# Side-chain recognition between an antibody Fv and a VRR-NUC domain protein

The target, a VRR-NUC domain protein from Eubacteriales: MLESTLEQAVRKYIKSLGGQAFKWVSPGETGVPDRICILPGGKVIFIELKRPGRKNGLSERQKKIARVLEALDCKVWCINSMEDLKARIENEI

The starting Fv: VH: QVQLQESGPGLVKPSETLSLTCSISGVSMSSHIWSWIRQSPGKGLEWIGYIDVDGPIGYNPSLKSRLTISVDTSKNQFSLKITSVTAADTAVYYCASAEISRDLIFEYWGQGTPVTVSS VL: EIVLTQSPATLSVSPGGRASLSCRASQSIGDELSWYQQKPGQAPRLVIYGASSLATDISPRFSGSRSGTDFNLTISRMQSGDFAVYFCQQNSDGKTTFGQGTKLEIK

Modelled complex:
């Protein structure tokens, strides 16, 4: 599955749960997660999408940004499949 | 070669502050994430927190209100303070690290230093 | 908090035998699980990371695997240096916890 196909599936799935998945663009700050996902109840999850089936973590810059967000008690997930996303979402609802 | 060495008092009185330092050699502090981990018979291995020199500090939520982790890059050291200690803080304390790209996967460890909290 | 439950607490294996140690995560953590070996009086030593990746200078007799939230460490052709305590560790969500350990002892 190409990354763009995974991106569309993620958006559709989040909407089916009553949430929204927004693309995040941060001028002046590189390495922010690809998506901000908001679920009912104001639950915020940051998602970085990676090529399906690859064990490709965050780049060094993305890891630095993820640590900043995690230190603020935000969740930052590196997702390469819908199965992984659904399993993690189940822990949050 | 990355080397870590813990130092500090081995005995601390209840209600006082436990203070430890980890001395580092063989690597730039900015290239690794630096952590404190402790081990006791009652709780086994317990992660305390990390510091990313050019980034944030992360803490174990169960200990966060009592913890301070700090770094002194001029001395190649990072430190741990735990306030208001009790017998439950008795453990062997380790400093450990991982390269930035490895996240919290601890490739390098100090030898450990025992700390007893006793009257 | 993500809880890692290791089983069995103690495993007895004859030299030359095969050991299989289990670690179960209380929720999905993907492949974010590592295994450590600890001998008496020593710090833990990383043996497996990313569920199945072999750490530097670790014998390929060690292997790791994952099925859902269940993880296994397998040690083939047990040698005297392999009898130790083994801990699993997860590092999801910028935090980390350890399992309680499995003692691998000579049968």
């Amino acid at each position: 599955m190409l990354e763009s196909t995974l991106e569309q599936a993620v958006r559709k799935y989040i909407k089916s749960l009553g949430g929204q998945a927004f693309k995040w663009v941060s001028p002046g700050e590189t390495g922010v997660p690809d998506r901000i996902c908001i679920l009912p109840g104001g639950k915020v999850i940051f998602i970085e999408l990676k090529r399906p089936g690859r064990k490709n973590g965050l780049s060094e810059r993305q890891k630095k940004i993820a640590r900043v967000l995690e230190a603020l008690d935000c969740k930052v997930w590196c997702i390469n499949s819908m199965e992984d996303l659904k399993a993690r979402i189940e822990n949050e609802i | 070669q990355v080397q870590l060495q813990e130092s500090g008092p081995g005995l601390v009185k209840p209600s006082e502050t436990l203070s430890l330092t980890c001395s580092i050699s063989g690597v730039s502090m900015s290239s690794h994430i630096w952590s404190w981990i402790r081990q006791s018979p009652g709780k086994g291995l317990e992660w305390i927190g990390y510091i990313d020199v050019d980034g944030p500090i992360g803490y174990n939520p169960s200990l966060k209100s009592r913890l301070t982790i700090s770094v002194d890059t001029s001395k190649n050291q990072f430190s741990l303070k735990i306030t208001s200690v009790t017998a439950a803080d008795t453990a062997v304390y380790y400093c450990a690290s991982a390269e930035i790209s490895r996240d919290l996967i601890f490739e390098y460890w100090g030898q450990g230093t025992p700390v007893t909290v006793s009257s | 908090e993500i809880v890692l439950t290791q089983s069995p607490a103690t495993l007895s294996v004859s030299p030359g035998g095969r050991a299989s140690l289990s670690c179960r995560a209380s929720q999905s953590i993907g492949d974010e699980l590592s295994w450590y070996q600890q001998k008496p009086g020593q710090a833990p030593r990383l043996v497996i990371y990313g569920a199945s990746s072999l750490a530097t200078d670790i014998s390929p007799r060690f292997s790791g695997s994952r099925s859902g939230t269940d993880f296994n460490l397998t040690i083939s052709r047990m040698q005297s240096g392999d009898f130790a305590v083994y801990f699993c560790q997860q590092n999801s969500d910028g935090k980390t916890t350890f399992g309680q350990g499995t003692k691998l002892e000579i049968k």

The site centred on a target helix bearing Glu60, Lys63, Lys64, Arg67, Val68, Glu70 and Ala71. Around it lay loops carrying Lys50, Arg54 and Lys55, a strand including Trp77, and a helical stretch from Asp84 to Asn91.

All structures and binding outcomes were computed, and none was measured. Binder residues carry H: (heavy) or L: (light), target residues have no prefix, and numbering is sequential along each chain. Each round mutated the template, the best design up to that point.

## Round 1. H:p.Ser101Glu/L:p.Ser28Asn

H:Ser101, in CDR-H3, made a backbone hydrogen bond to Lys63, and L:Ser28, in CDR-L1, rested against Ala87. The variant had higher predicted affinity than the starting design and became the template.

L:Asn28 kept the Ala87 contact and hydrogen-bonded to Asp84 and Arg88, as suits an amide that both donates and accepts. This may have outweighed placing H:Glu101 against the like-charged Glu60. Salt bridges formed from H:Asp103 to Lys63 and L:Arg66 to Asp84, while L:Asp93 lost its bonds to Lys75 and Trp77.

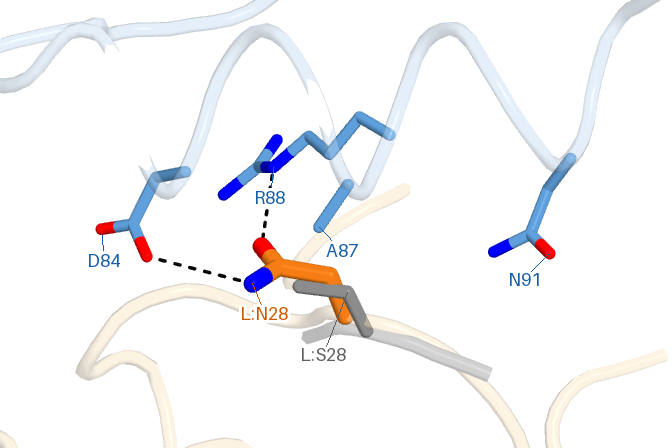
L:p.Ser28Asn near Asp84, Ala87 and Arg88, with the old side chain gray, the new one orange and target residues blue. Throughout, dashed lines are the polar contacts of just the one model drawn; a bond that most other predictions lack is treated as absent in the text.

## Round 2. H:p.Tyr50Trp/H:p.Pro56Val

In CDR-H2, H:Tyr50 lay against Arg67, and H:Pro56 covered Arg67, Val68 and Ala71. Compared with the template, this binder showed a large predicted loss of affinity and was set aside.

It could not be placed reliably, so its contacts were unknown. The indole may have crowded Arg67, or the loop may have needed proline's rigidity.

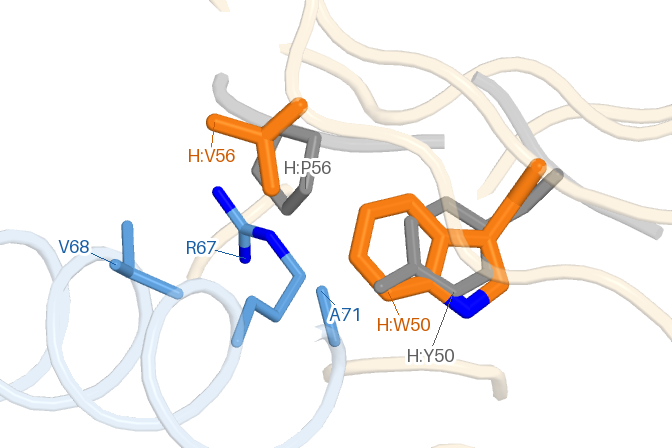
H:p.Tyr50Trp/H:p.Pro56Val beside Arg67, Val68 and Ala71.

## Round 3. H:p.Tyr50Asp/H:p.Asp103Gly

H:Tyr50 flanked Arg67, while H:Asp103 in CDR-H3 formed salt bridges with Lys63 and Arg67. Modelling suggested that the mutations greatly loosened binding, and the template stood.

No dependable complex emerged. Glycine removed a carboxylate from between positive side chains, a plausible cost, although H:Asp50 may also have contributed.

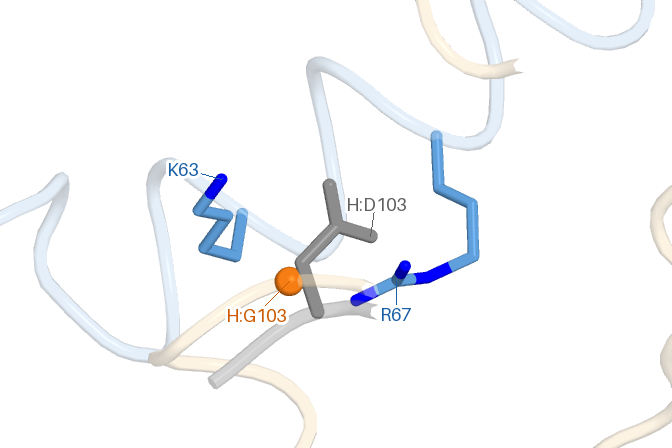
H:p.Asp103Gly near Lys63 and Arg67, overlaid on the template's pose.

## Round 4. H:p.Gly58Asn/H:p.Arg102Met

Neither H:Gly58 in CDR-H2 nor H:Arg102 in CDR-H3 had a stable target contact. The variant's predicted affinity exceeded the template's, and both mutations were carried forward.

H:Met102 settled against Lys55, while H:Asn58 still made no lasting contact. H:Glu99 and H:Glu107 gained salt bridges to Lys55, and the H:Glu101 backbone hydrogen-bonded to Asn56. Removing a positive charge probably let this lysine-bearing target loop approach.

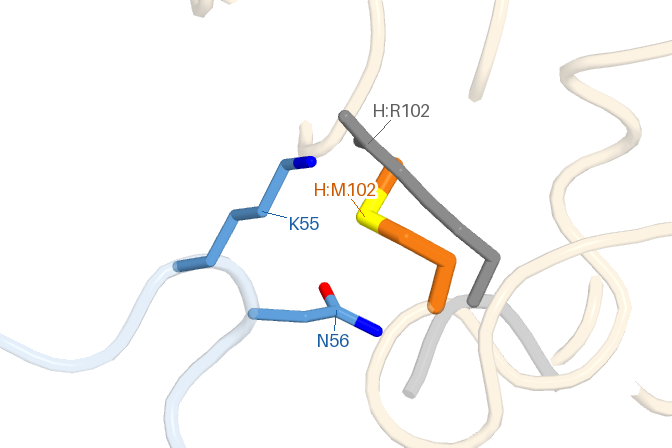
H:p.Arg102Met beside Lys55 and Asn56.

## Round 5. H:p.Ile100Tyr/L:p.Glu32Ser

H:Ile100 in CDR-H3 leaned on Glu60 and Lys64, whereas L:Glu32 in CDR-L1 only grazed Lys50 and Cys78. Relative to the template, the binder showed a steep fall in predicted affinity and was dropped.

Its placement was uncertain. Tyrosine may have been too large for the space against the helix, and serine removed a negative charge near Lys50.

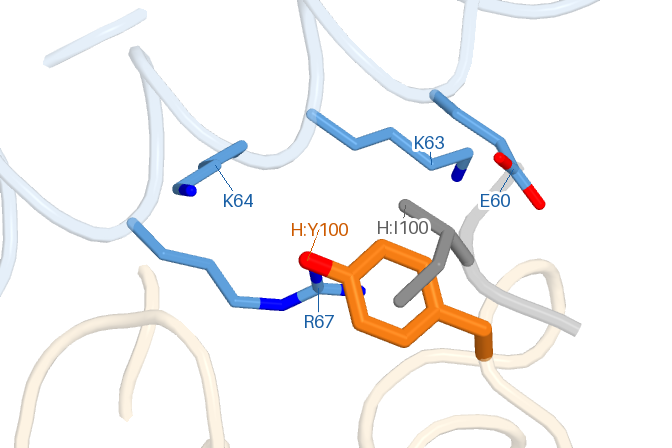
H:p.Ile100Tyr near Glu60, Lys63, Lys64 and Arg67.

## Round 6. H:p.Ile33Lys/L:p.Gly30Tyr

H:Ile33 in CDR-H1 pressed against Arg67, and L:Gly30 in CDR-L1 brushed Asp84 and Arg88. The model pointed to much looser binding than the template's, so neither mutation was kept.

No binding mode was established. Lysine beside Arg67 could have been repelled, and an aromatic ring might not have fitted where glycine sat.

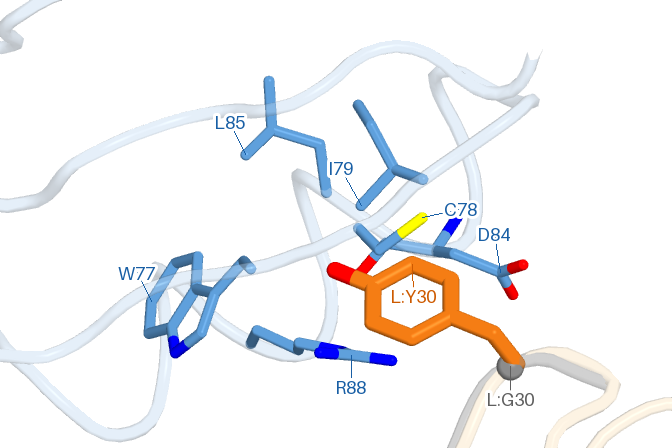
L:p.Gly30Tyr near Trp77, Cys78, Asp84 and Arg88, overlaid on the template's pose.

## Round 7. H:p.Pro56Lys/H:p.Ile57Leu

H:Pro56 sat over Arg67, Val68 and Ala71, and its neighbour H:Ile57 just reached Ala71. The variant's predicted affinity was far lower, leaving the template unchanged.

The complex was poorly defined. As in round 2, a compact ring had been taken from a partly nonpolar patch, suggesting that its shape mattered, although proline was never replaced alone.

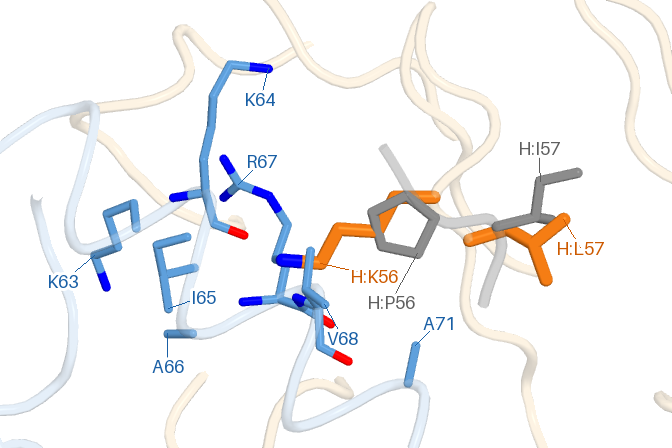
H:p.Pro56Lys/H:p.Ile57Leu near Arg67, Val68 and Ala71, overlaid on the template's pose.

## Round 8. H:p.Tyr50Asp/H:p.Asp103Glu

H:Tyr50 bordered Arg67, and H:Asp103 paired with Lys63 and Arg67. Against the template, this binder showed a severe predicted loss of affinity and was discarded.

It had no trustworthy pose despite retaining the charge at H:103. Glutamate's extra methylene may have misplaced the carboxylate, but H:Asp50, shared with round 3, could explain both results.

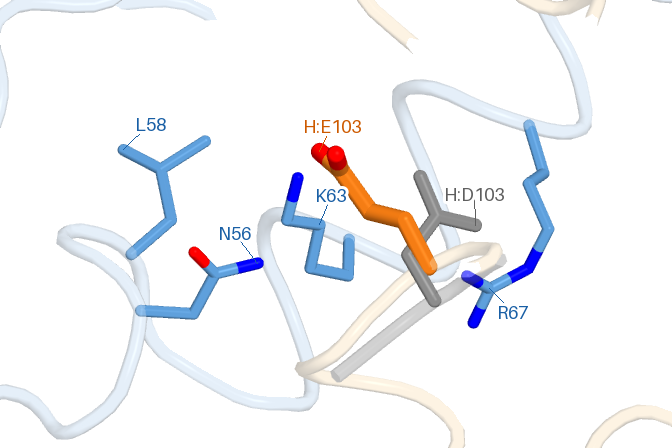
H:p.Asp103Glu near Lys63 and Arg67, overlaid on the template's pose.

## Round 9. H:p.Glu101Asp/L:p.Glu32Pro

H:Glu101 by now formed a salt bridge with Arg54, bonded to Asn56 through its backbone and touched Glu60. L:Glu32 skimmed Lys50 and Cys78. Modelling indicated that the pair sharply weakened binding, and the template was retained.

The new contacts could not be determined. Aspartate may have fallen short of Arg54, while proline removed a charge and could have distorted CDR-L1.

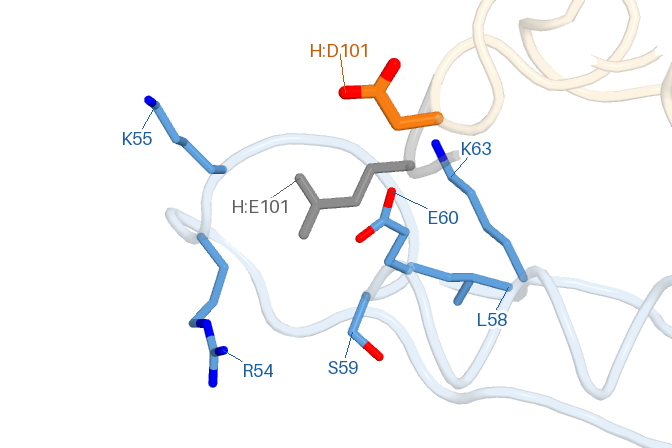
H:p.Glu101Asp near Arg54, Lys55 and Glu60.

## Round 10. H:p.Asp52Tyr/H:p.Ile57Leu

In CDR-H2, H:Asp52 made salt bridges with Lys64 and Arg67, and H:Ile57 lightly touched Ala71. Predicted affinity fell far below the template's, and the variant went no further.

No credible arrangement was found. Exchanging a small anion for a bulky neutral ring was the likelier cause, though H:Leu57 had also featured in round 7.

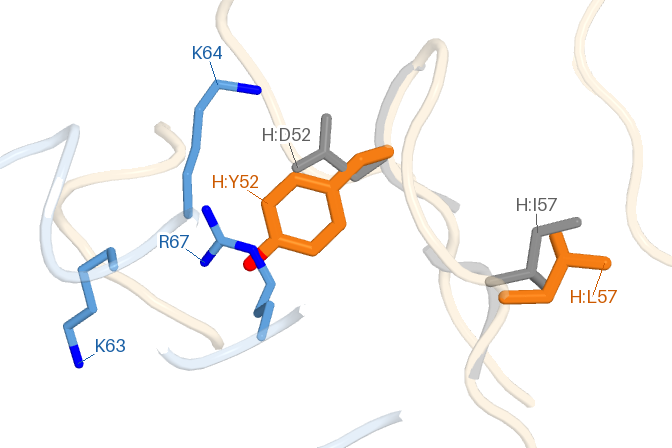
H:p.Asp52Tyr/H:p.Ile57Leu near Lys63, Lys64 and Arg67, overlaid on the template's pose.

## Round 11. H:p.Tyr50Gln/L:p.Asp93Asn

H:Tyr50 lay along Arg67, while L:Asp93 in CDR-L3 made only marginal contact with Glu70. Compared with the template, the binder showed a predicted gain in affinity and replaced it.

L:Asn93 nestled against Lys75 and Trp77 and hydrogen-bonded to the Val76 backbone. The neutral amide supplied a donor and probably eased repulsion from Glu70. Arg88 gained a salt bridge from L:Glu32 and a hydrogen bond from L:Ser92. H:Gln50 scarcely met Arg67, so an aromatic ring there appeared dispensable.

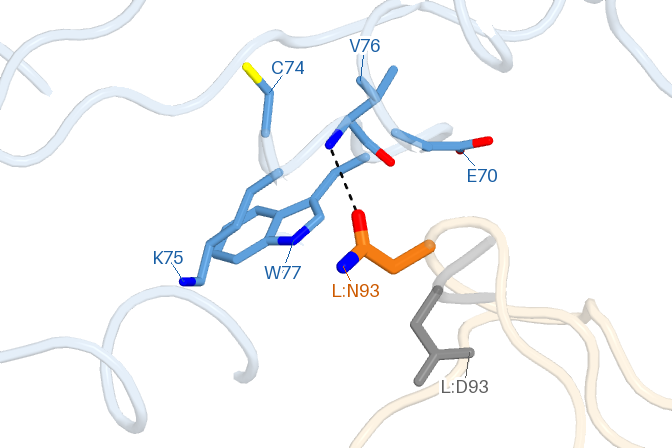
L:p.Asp93Asn near Glu70, Lys75, Val76 and Trp77.

## Round 12. H:p.Asp54Glu/L:p.Asp31Thr

H:Asp54 in CDR-H2 grazed Lys64, and L:Asp31 in CDR-L1 formed a salt bridge with Lys50. The modelled complex suggested looser binding than the template's, and the pair was not adopted.

H:Glu54 found no steady partner, and L:Thr31 held Lys50 through a hydrogen bond instead. Losing that charge pairing probably hurt, as may L:Asn93's loss of contact with Val76 and Trp77.

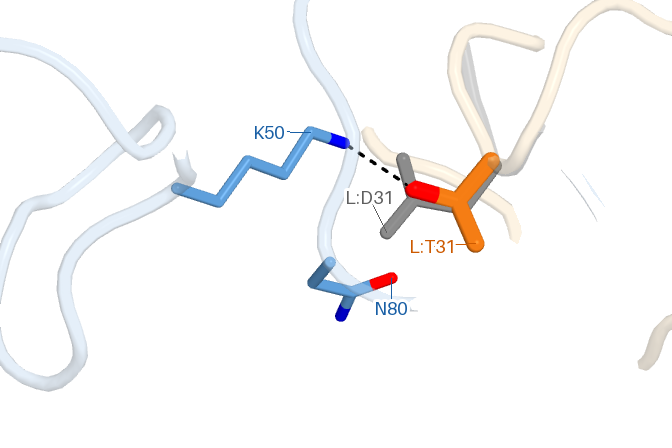
L:p.Asp31Thr beside Lys50 and Asn80.

## Round 13. H:p.Asp52Glu/L:p.Tyr49Asn

H:Asp52 bridged Lys64 and Arg67, while the framework residue L:Tyr49 brushed Lys55. The variant had much lower predicted affinity, so the template remained.

Its pose was unresolved. Together with round 10, this hinted that H:52 needed a short side chain as well as a charge, but the framework mutation could also have been responsible.

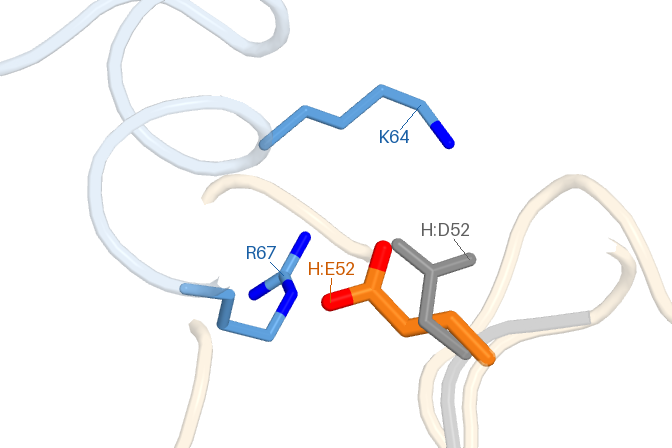
H:p.Asp52Glu near Lys64 and Arg67, overlaid on the template's pose.

## Round 14. L:p.Asn28Ser/L:p.Asn93Asp

These mutations restored starting residues. L:Asn28 had hydrogen-bonded to Asp84 and Arg88, and L:Asn93 had engaged Lys75, Val76 and Trp77. Relative to the template, the binder showed a large predicted loss of affinity, and both asparagines stayed.

L:Ser28 only skimmed its helix, and L:Asp93 hydrogen-bonded to Trp77 but lost the Val76 backbone bond. L:Ser92 released Arg88, while H:Glu101 gained contact with Ser59. The amides thus seemed important as a pair, though their shares remained unknown.

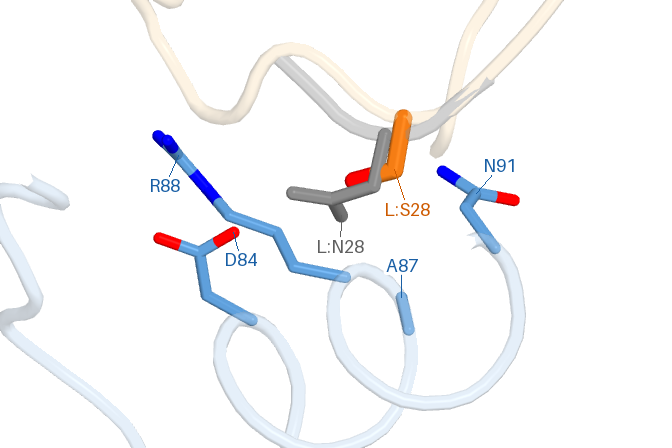
L:p.Asn28Ser near Asp84, Ala87, Arg88 and Asn91.

## Round 15. H:p.Glu101Asp/L:p.Ser92Gly

H:Glu101 contacted Arg54, Asn56 and Glu60, and L:Ser92 in CDR-L3 hydrogen-bonded to Arg88. Modelling suggested that the mutations greatly loosened binding, and the template was kept.

The binder could not be positioned with confidence. As in round 9, aspartate may have been too short for Arg54, while glycine removed the hydroxyl available to Arg88.

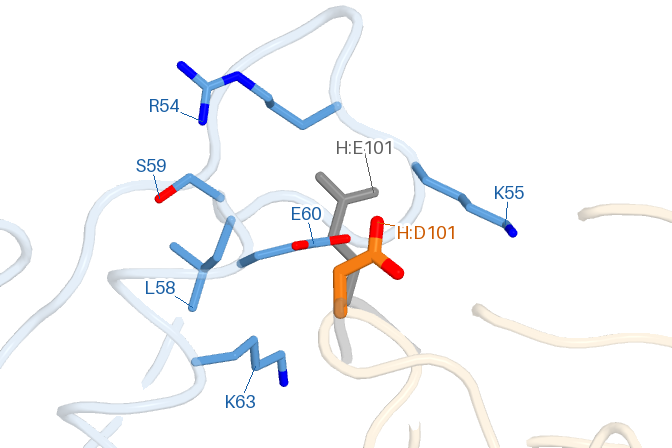
H:p.Glu101Asp near Arg54, Ser59 and Glu60.

## The resulting design

The best design overall came from round 11: VH: QVQLQESGPGLVKPSETLSLTCSISGVSMSSHIWSWIRQSPGKGLEWIGQIDVDGPINYNPSLKSRLTISVDTSKNQFSLKITSVTAADTAVYYCASAEIEMDLIFEYWGQGTPVTVSS VL: EIVLTQSPATLSVSPGGRASLSCRASQNIGDELSWYQQKPGQAPRLVIYGASSLATDISPRFSGSRSGTDFNLTISRMQSGDFAVYFCQQNSNGKTTFGQGTKLEIK

It carried H:p.Tyr50Gln/H:p.Gly58Asn/H:p.Ser101Glu/H:p.Arg102Met/L:p.Ser28Asn/L:p.Asp93Asn. Its predicted affinity was far above the starting design's, and its modelled interface, in which H:Asn58 now touched Ala71, was moderately confident.

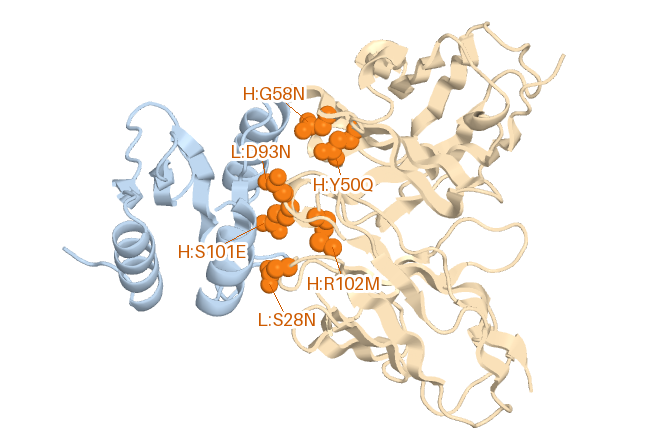
The final complex, with the target pale blue, the binder pale orange and side chains differing from the start as orange spheres.

## What the target wants

Because mutations came in pairs, preferences at single positions remained inferences. The predictions favored carboxylates of suitable reach facing the target's basic residues: short H:Asp52 and H:Asp103 at Lys63, Lys64 and Arg67, longer H:Glu101 at Arg54, H:Glu99 at Lys55, L:Asp31 at Lys50 and L:Glu32 at Arg88. Compact nonpolar H:Ile33, H:Pro56 and H:Ile100 suited the central helix, and uncharged H:Met102 suited Lys55.

Where the surface mixed charges or exposed backbone, the predictions favored neutral hydrogen-bonding groups: L:Asn28 at Asp84 and Arg88, L:Ser92 at Arg88, and L:Asn93 at Val76. They argued against positive charge near Arg67 or Lys55, added aromatic bulk at close contacts, aspartate at H:50, and treating aspartate and glutamate as interchangeable.